# Nanobody mutations against a GyrI-like protein

The target is a GyrI-like small molecule binding domain-containing protein from unclassified Euryarchaeota.

Target sequence: MVVVIWKADFDGDEKQLARVNELFEESAKAVGAKVDGPYYPQDASLMYLMWTKAYEDMNRSGRIFLQKATKEKLPITPLRYEIAVTPKEFWGK

Starting nanobody, numbered sequentially along the chain: QVQLQESGGGLVQAGGSLRLSCAASGSISSDNSVTWYRQAPGKQREWVATMLSFDMVFYASSVEGRFTLSRDNAKNTVYLQMNSLKPEDTAVYYCNLYQRKKQYWGQGTQVTVSS

The two are predicted to dock like this:
Amino acid sequence: MVVVIWKADFDGDEKQLARVNELFEESAKAVGAKVDGPYYPQDASLMYLMWTKAYEDMNRSGRIFLQKATKEKLPITPLRYEIAVTPKEFWGK
Amino acid sequence: QVQLQESGGGLVQAGGSLRLSCAASGSISSDNSVTWYRQAPGKQREWVATMLSFDMVFYASSVEGRFTLSRDNAKNTVYLQMNSLKPEDTAVYYCNLYQRKKQYWGQGTQVTVSS
Repeated sequence: MVVVIWKADFDGDEKQLARVNELFEESAKAVGAKVDGPYYPQDASLMYLMWTKAYEDMNRSGRIFLQKATKEKLPITPLRYEIAVTPKEFWGK
Repeated sequence: QVQLQESGGGLVQAGGSLRLSCAASGSISSDNSVTWYRQAPGKQREWVATMLSFDMVFYASSVEGRFTLSRDNAKNTVYLQMNSLKPEDTAVYYCNLYQRKKQYWGQGTQVTVSS
């Protein structure tokens, strides 16, 4: 299992933000990922937590999001995808 | 202040390859994202690929497996290696750097793929 911390900046209105949040959830659902958020951290406009079975699922979710957000001209800029693994996966047990 | 310079575009036959470069000058943050977009005449700008911190890379489905995004931090340059080019890849390619809540754009480089 891969834990993903996604952070992005946003420079739009409330309606566009609601659409960004919908799109992130749609993109995660399309790959069977679980999500938690949105959160509003101090070092970015937006943060989500996502749990995927594999790195490739996280990558595919990000692709779906970026392609649609660009097509819809949403004022969102992804900053970071930070990846963590569980202690069990880290230690190989 | 950051300035971006794209290079490496040109004319190539279908099936060929090109490598685009996006060289940045000025103060570059470690917390940035670099995106390639492309735009063909009469069409909407299309997302191609994005590189985030720690070299996390995402590709549009239309280019995945054919294009590779990489970075040389010593030269502040990002590369887009484009293989197996198709006529539908014909466009002006733009590099975008986002850092410190500002976007910086290059002037674009033309890629033309003949059939």

All structures and binding changes here are computed predictions, not laboratory measurements.

## 1. Q103H

Is predicted binding better after Q103H, or not? Better, yes. In the binder's CDR3, Gln103 only grazes Thr77 on a target strand. Histidine rests against that threonine and hydrogen-bonds to it, so a compact, polar ring seems to suit the spot. This variant becomes the incumbent, the best design so far.

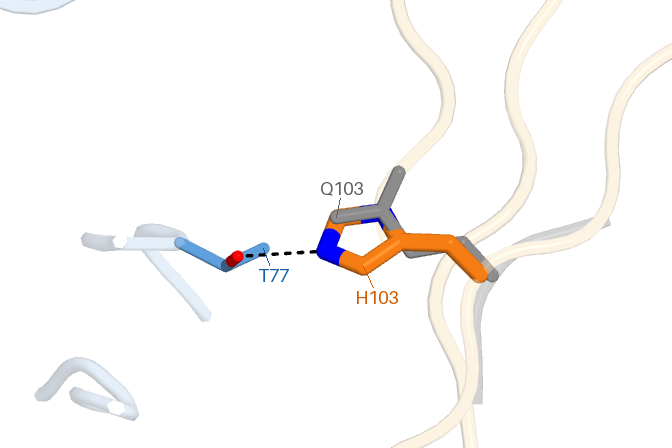
Q103H beside target Thr77, with the old side chain gray, the new one orange and target residues blue. These views use one predicted model apiece and draw its polar contacts as dashes; some don't hold up in repeat predictions, and the text doesn't count them.

## 2. D31E+S33D+Y98S

Should you prioritize D31E+S33D+Y98S when choosing binders to make? No, predicted binding falls sharply. In the incumbent's CDR1, Asp31 lightly brushes target Leu79 and Arg80, while Ser33 hydrogen-bonds to the backbone of target Pro78. CDR3's Tyr98 lies against target Asp9, Thr77 and Leu79 and hydrogen-bonds to Asp9. The variant cannot be placed reliably, and no single mutation can be blamed.

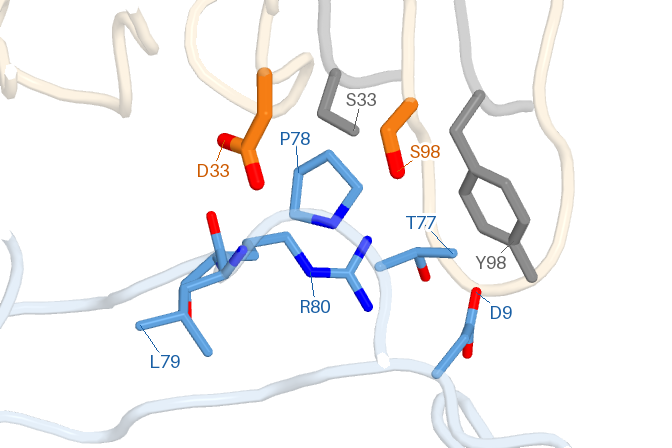
S33D and Y98S with target Asp9, Thr77, Pro78, Leu79 and Arg80.

## 3. Y98N

Is Y98N better, worse or the same as the incumbent? Far worse, the prediction says, and no dependable binding mode emerges. Asparagine can form hydrogen bonds, but it is probably too short to cover target Thr77 and Leu79 and reach Asp9 as the binder's Tyr98 does.

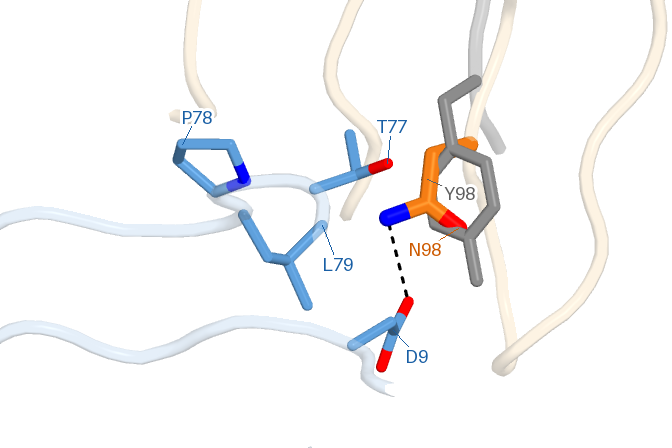
Y98N with target Asp9, Thr77, Pro78 and Leu79.

## 4. F58N

What happens to binding if you introduce F58N? It is predicted to decrease greatly. The binder's Phe58, in CDR2, sits against Met58, Asn59, Gly62 and Leu66 on a target helix and Tyr81 on a strand. Asparagine hydrogen-bonds to the backbone of target Asn59 but no longer reaches target Met58 or Tyr81.

Nearby, binder Met56 loses target Ile83, and binder Val57 loses its backbone hydrogen bond to target Asn59. One new polar link seems a poor trade for a ring that fills this largely hydrophobic site.

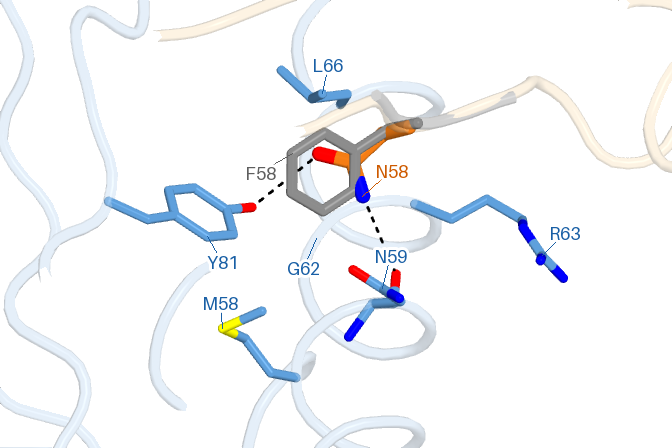
F58N with target Met58, Asn59, Gly62, Arg63, Leu66 and Tyr81.

## 5. Y59L+Y98G+H103S

Does Y59L+Y98G+H103S weaken or strengthen association with the target? It weakens it greatly in the model. Binder Gly98 and Ser103 keep only glancing contacts, giving up the hydrogen bonds to target Asp9 and Thr77. Binder Met56 also loses target Ile83, and binder Phe58 loses target Tyr81.

There are gains: in CDR2, Leu59 makes a backbone hydrogen bond to target Arg63, which Tyr59 only brushed. Binder Ser53 bonds to the backbone of target Tyr81, and binder Arg100 meets target Asp43. The stripped CDR3 side chains plausibly outweigh these, though the mutations are not separated.

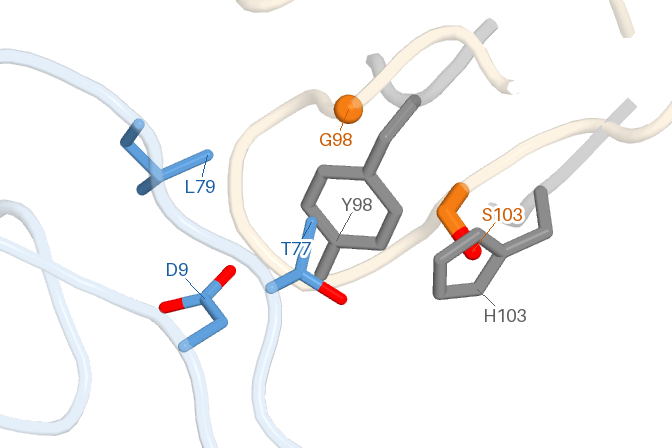
Y98G and H103S with target Asp9, Thr77 and Leu79.

## 6. S53P

Does S53P improve predicted binding, or not? It does. Both serine and proline at this CDR2 position merely skim target Leu79 and Arg80, and binder Ser33 loses its hydrogen bond to target Pro78, so the contacts do not explain the gain. Proline may stiffen the loop helpfully. The incumbent now carries Q103H+S53P.

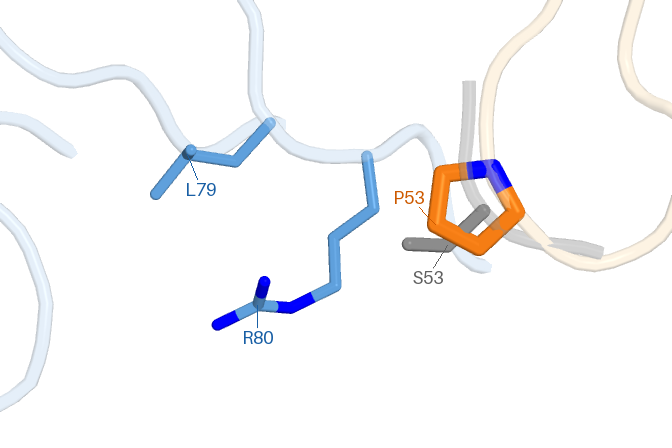
S53P with target Leu79 and Arg80.

## 7. H103Y

Does H103Y deserve priority? No, expected binding drops steeply, and the complex becomes uncertain. The binder's His103 both touches and hydrogen-bonds to target Thr77. Tyrosine is longer and holds its polar group farther out, which may spoil that fit.

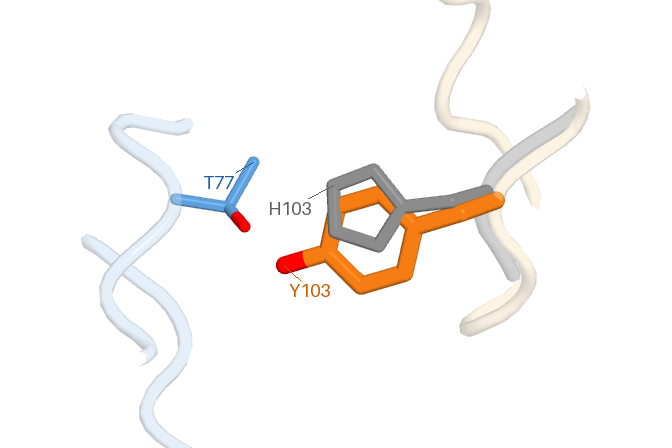
H103Y laid onto the earlier design's pose, with target Thr77.

## 8. L52I+Y98W+K101E

How does L52I+Y98W+K101E compare with the incumbent? Predicted binding is much worse, with no trustworthy placement. The binder's Leu52, in CDR2, normally lies along the target strand from Pro78 to Tyr81, and isoleucine branches differently. Tryptophan lacks the hydroxyl of binder Tyr98, while glutamate replaces a CDR3 lysine that grazes target Asp9, potentially bringing two negative charges together. Any of these could contribute.

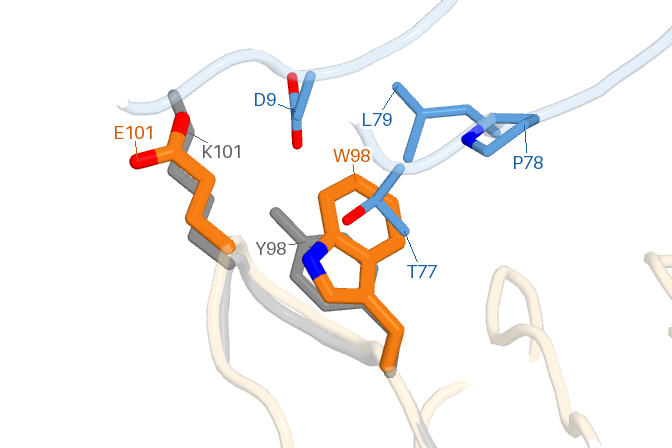
Y98W and K101E laid onto the earlier design's pose, with target Asp9, Thr77, Pro78 and Leu79.

## 9. L52T+Y59D+Y98K

Suppose you introduce L52T+Y59D+Y98K: what happens? Predicted binding decreases sharply, and the docking is unreliable. The mutations replace binder Leu52 along the target strand, Tyr98 beside target Asp9, and Tyr59, whose backbone in the incumbent now bonds to target Arg63. Losing so much nonpolar surface may be the problem, but the individual effects are unknown.

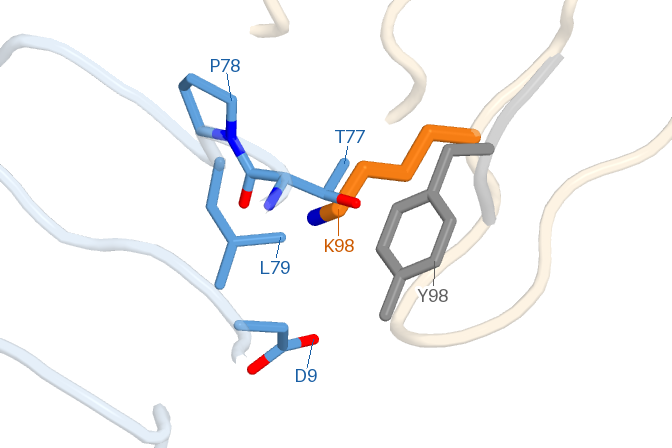
Y98K laid onto the earlier design's pose, with target Asp9, Thr77, Pro78 and Leu79.

## 10. Y59W

Does Y59W loosen or tighten the complex? It is predicted to loosen it considerably. The backbone hydrogen bond from binder position 59 to target Arg63 gives way to faint contact. Since that bond does not involve the side chain, the effect is probably indirect, perhaps a shift of the backbone to accommodate the larger ring.

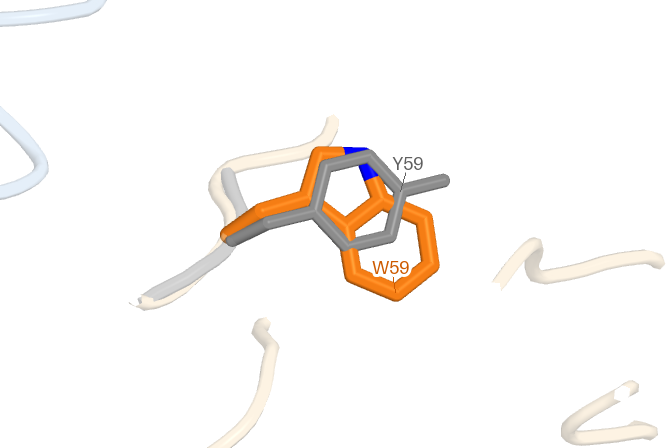
Y59W, with no target residue close enough to be drawn.

## 11. N32S+P53R+V57T

Is modelled binding better after N32S+P53R+V57T? Yes. Binder position 32, in CDR1, has no lasting target contact before or after, and Thr57 keeps Val57's backbone hydrogen bond to target Asn59. Binder Arg53 now lies against target Arg80, despite their like charges. Arginines can stack, which may offset the repulsion.

Binder Ser33 regains its bond to target Pro78. However, binder Met56 loses target Tyr55, binder Phe58 loses target Met58, and binder Ser61 loses its backbone bond to target Gln67. No one mutation can take the credit. All three pass into the new incumbent, alongside Q103H.

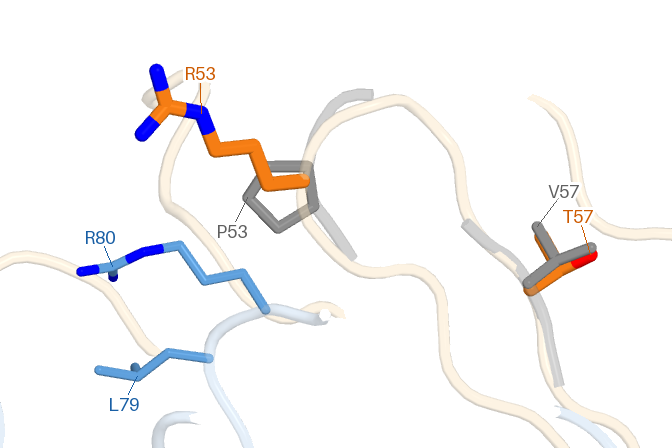
P53R and V57T with target Leu79 and Arg80.

## 12. Y98F

Should Y98F be high on your list? No, predicted binding falls a long way. The binder's Phe98 still lies against target Asp9, Thr77 and Leu79, and binder Phe58 even recovers target Met58. What disappears is the hydrogen bond to Asp9. Because the mutation removes only a hydroxyl, it strongly suggests that this bond matters and the ring alone is insufficient.

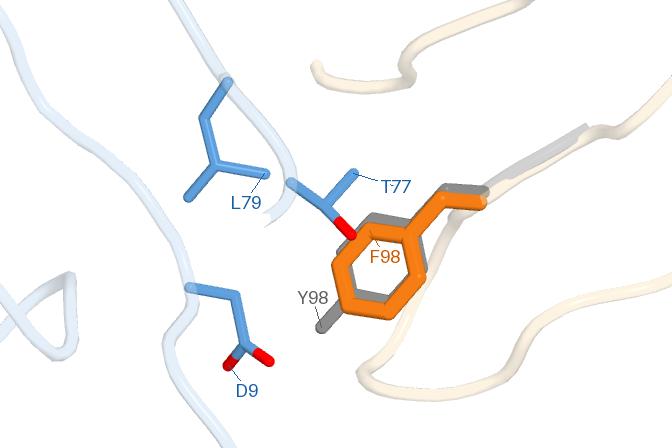
Y98F with target Asp9, Thr77 and Leu79.

## 13. F58S

Is F58S better than the incumbent, worse or the same? Far worse by prediction, with no clear bound arrangement. Serine is presumably too small and polar to replace the binder's phenyl ring against target Asn59, Gly62, Leu66 and Tyr81, echoing the asparagine result.

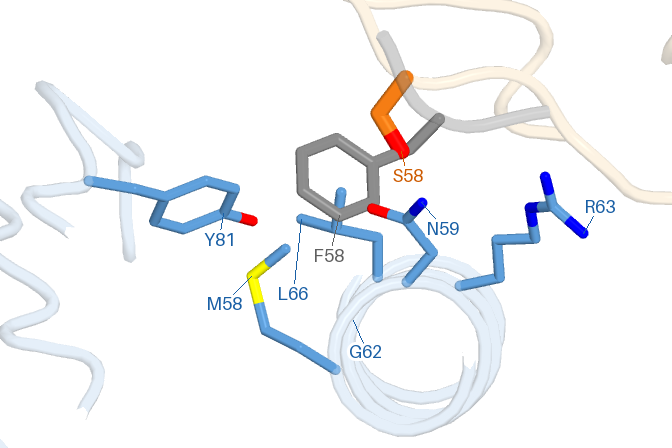
F58S with target Met58, Asn59, Gly62, Arg63, Leu66 and Tyr81.

## 14. S33R+T50E+F58G

What does S33R+T50E+F58G do to binding? Computed binding drops heavily, and the model cannot settle on a complex. Arginine replaces the small binder serine bonded to target Pro78, and glutamate brings charge to a CDR2 position that skims hydrophobic target Leu66. Removing the binder's Phe58 ring could be enough by itself, so this says little about the other two mutations.

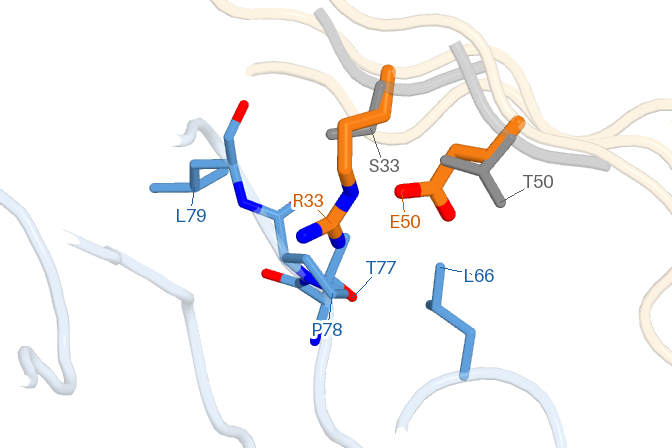
S33R and T50E laid onto the earlier design's pose, with target Leu66, Thr77, Pro78 and Leu79.

## 15. L52N

Does L52N weaken or strengthen the association? The prediction is a severe weakening, without a credible docked position. Asparagine is close to leucine in size but polar. The binder's Leu52 therefore seems to depend on hydrophobic contact with target Pro78, Leu79, Arg80 and Tyr81.

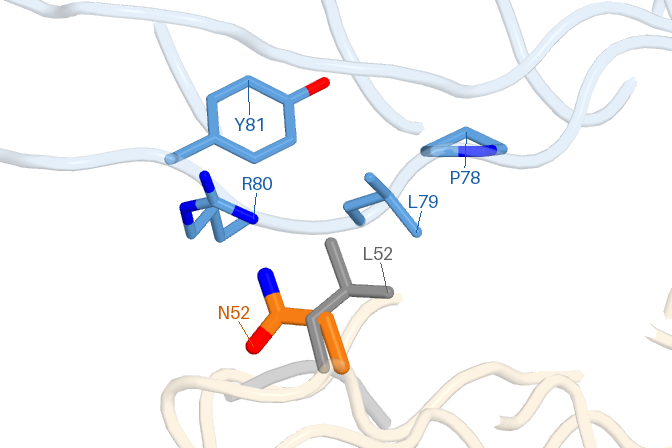
L52N laid onto the earlier design's pose, with target Pro78, Leu79, Arg80 and Tyr81.

## 16. Y98R

Is binding expected to improve with Y98R? No, it is far worse, and the placement is uncertain. Arginine could in principle pair with target Asp9, but opposite charge evidently does not suffice. The site appears to need both tyrosine's ring, against target Thr77 and Leu79, and its precisely placed hydroxyl.

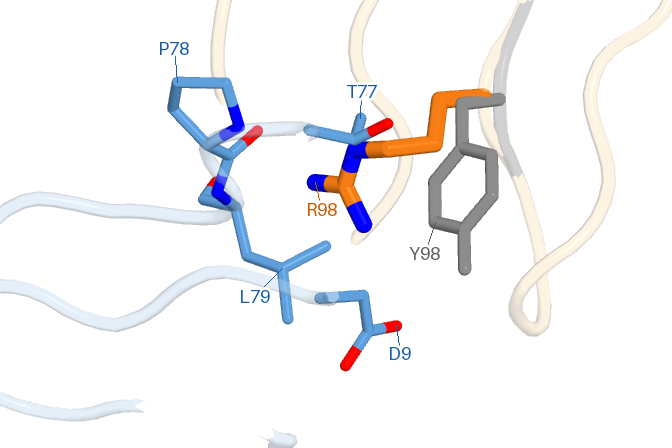
Y98R laid onto the earlier design's pose, with target Asp9, Thr77, Pro78 and Leu79.

## 17. F58W

Should you move F58W up the queue? No, predicted binding falls markedly. Tryptophan retains the contacts with target Asn59, Gly62, Leu66 and Tyr81, but its neighbours suffer. Binder Met56 loses target Met58 and Ile83, and binder Thr57 loses its backbone bond to target Asn59. The larger ring probably displaces this stretch of CDR2, so size seems to matter in both directions.

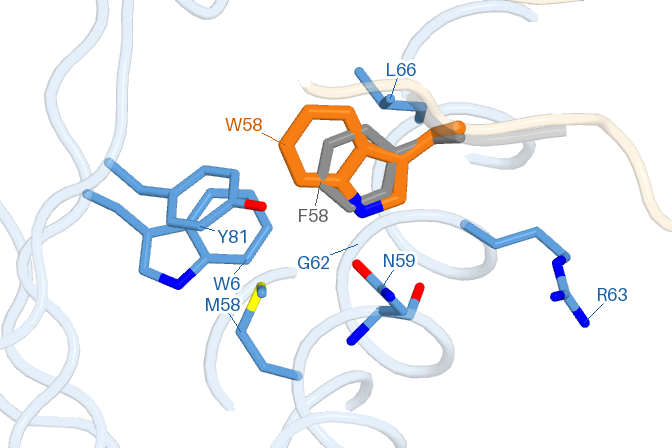
F58W with target Trp6, Met58, Asn59, Gly62, Arg63, Leu66 and Tyr81.

## 18. L52F

Is L52F better, worse or the same as the incumbent? Worse in the prediction, though less drastically than L52N. The binder's Phe52 keeps target Pro78, Leu79 and Tyr81 but loses Arg80. Binder Ser33 loses its bond to target Pro78, while binder Phe58 regains target Met58. Staying hydrophobic seems to preserve much of the fit, but leucine's shape suits the strand better.

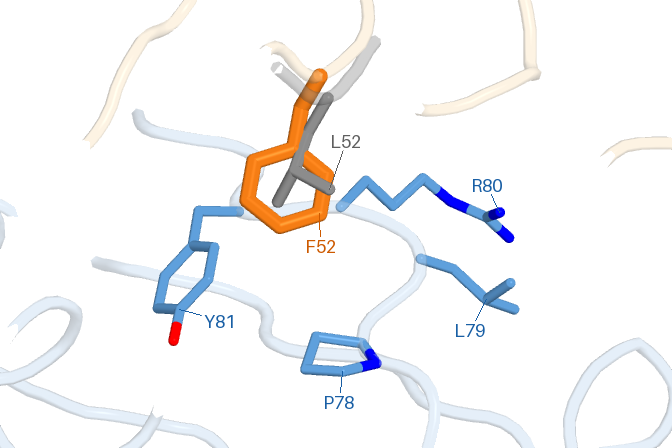
L52F with target Pro78, Leu79, Arg80 and Tyr81.

## What the predictions favor

The best design is variant 11, carrying N32S+S53R+V57T+Q103H relative to the start. Its interface is modelled with confidence, and its predicted binding is far better than the starting nanobody's.

Final sequence: QVQLQESGGGLVQAGGSLRLSCAASGSISSDSSVTWYRQAPGKQREWVATMLRFDMTFYASSVEGRFTLSRDNAKNTVYLQMNSLKPEDTAVYYCNLYQRKKHYWGQGTQVTVSS

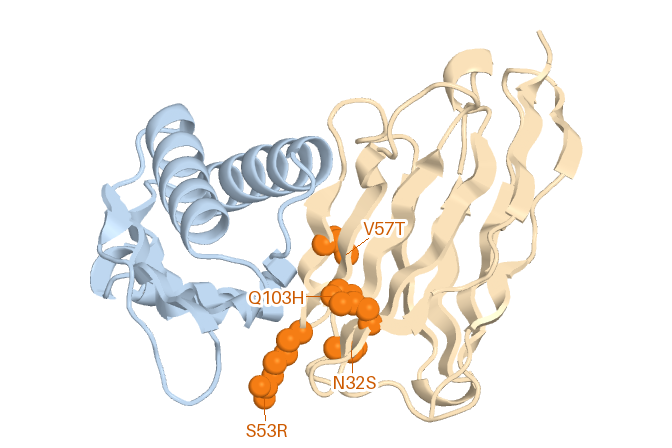
The final complex, with the target pale blue, the binder pale orange and side chains that differ from the start as orange spheres.

The predictions favor three binder anchors. Position 98 wants tyrosine, with its ring on target Thr77 and Leu79 and its hydroxyl at Asp9. Position 58 wants phenylalanine between the target helix and Tyr81. Position 52 wants hydrophobic leucine along target Pro78 to Tyr81.

Around these, the model prefers binder His103 at target Thr77 and retains backbone bonds from binder Thr57 and Tyr59 to target Asn59 and Arg63. Binder position 53 is more permissive, with proline and arginine each appearing in an improved design.

Other contacts are present but never tested alone. Binder Ser33 bonds to the backbone of target Pro78, and binder Met56 touches target Met58, Tyr81 and Ile83. Binder Lys101 and Glu64 form salt bridges with target Asp9 and Arg63, respectively. Binder framework residues Trp47 and Tyr37 lie against the target helix, while Gln44 bonds to the backbone of target Lys71.

The predictions argue against removing the hydroxyl at binder position 98, putting polar side chains at 52 or 58, or introducing larger rings at 52, 58, 59 or 103.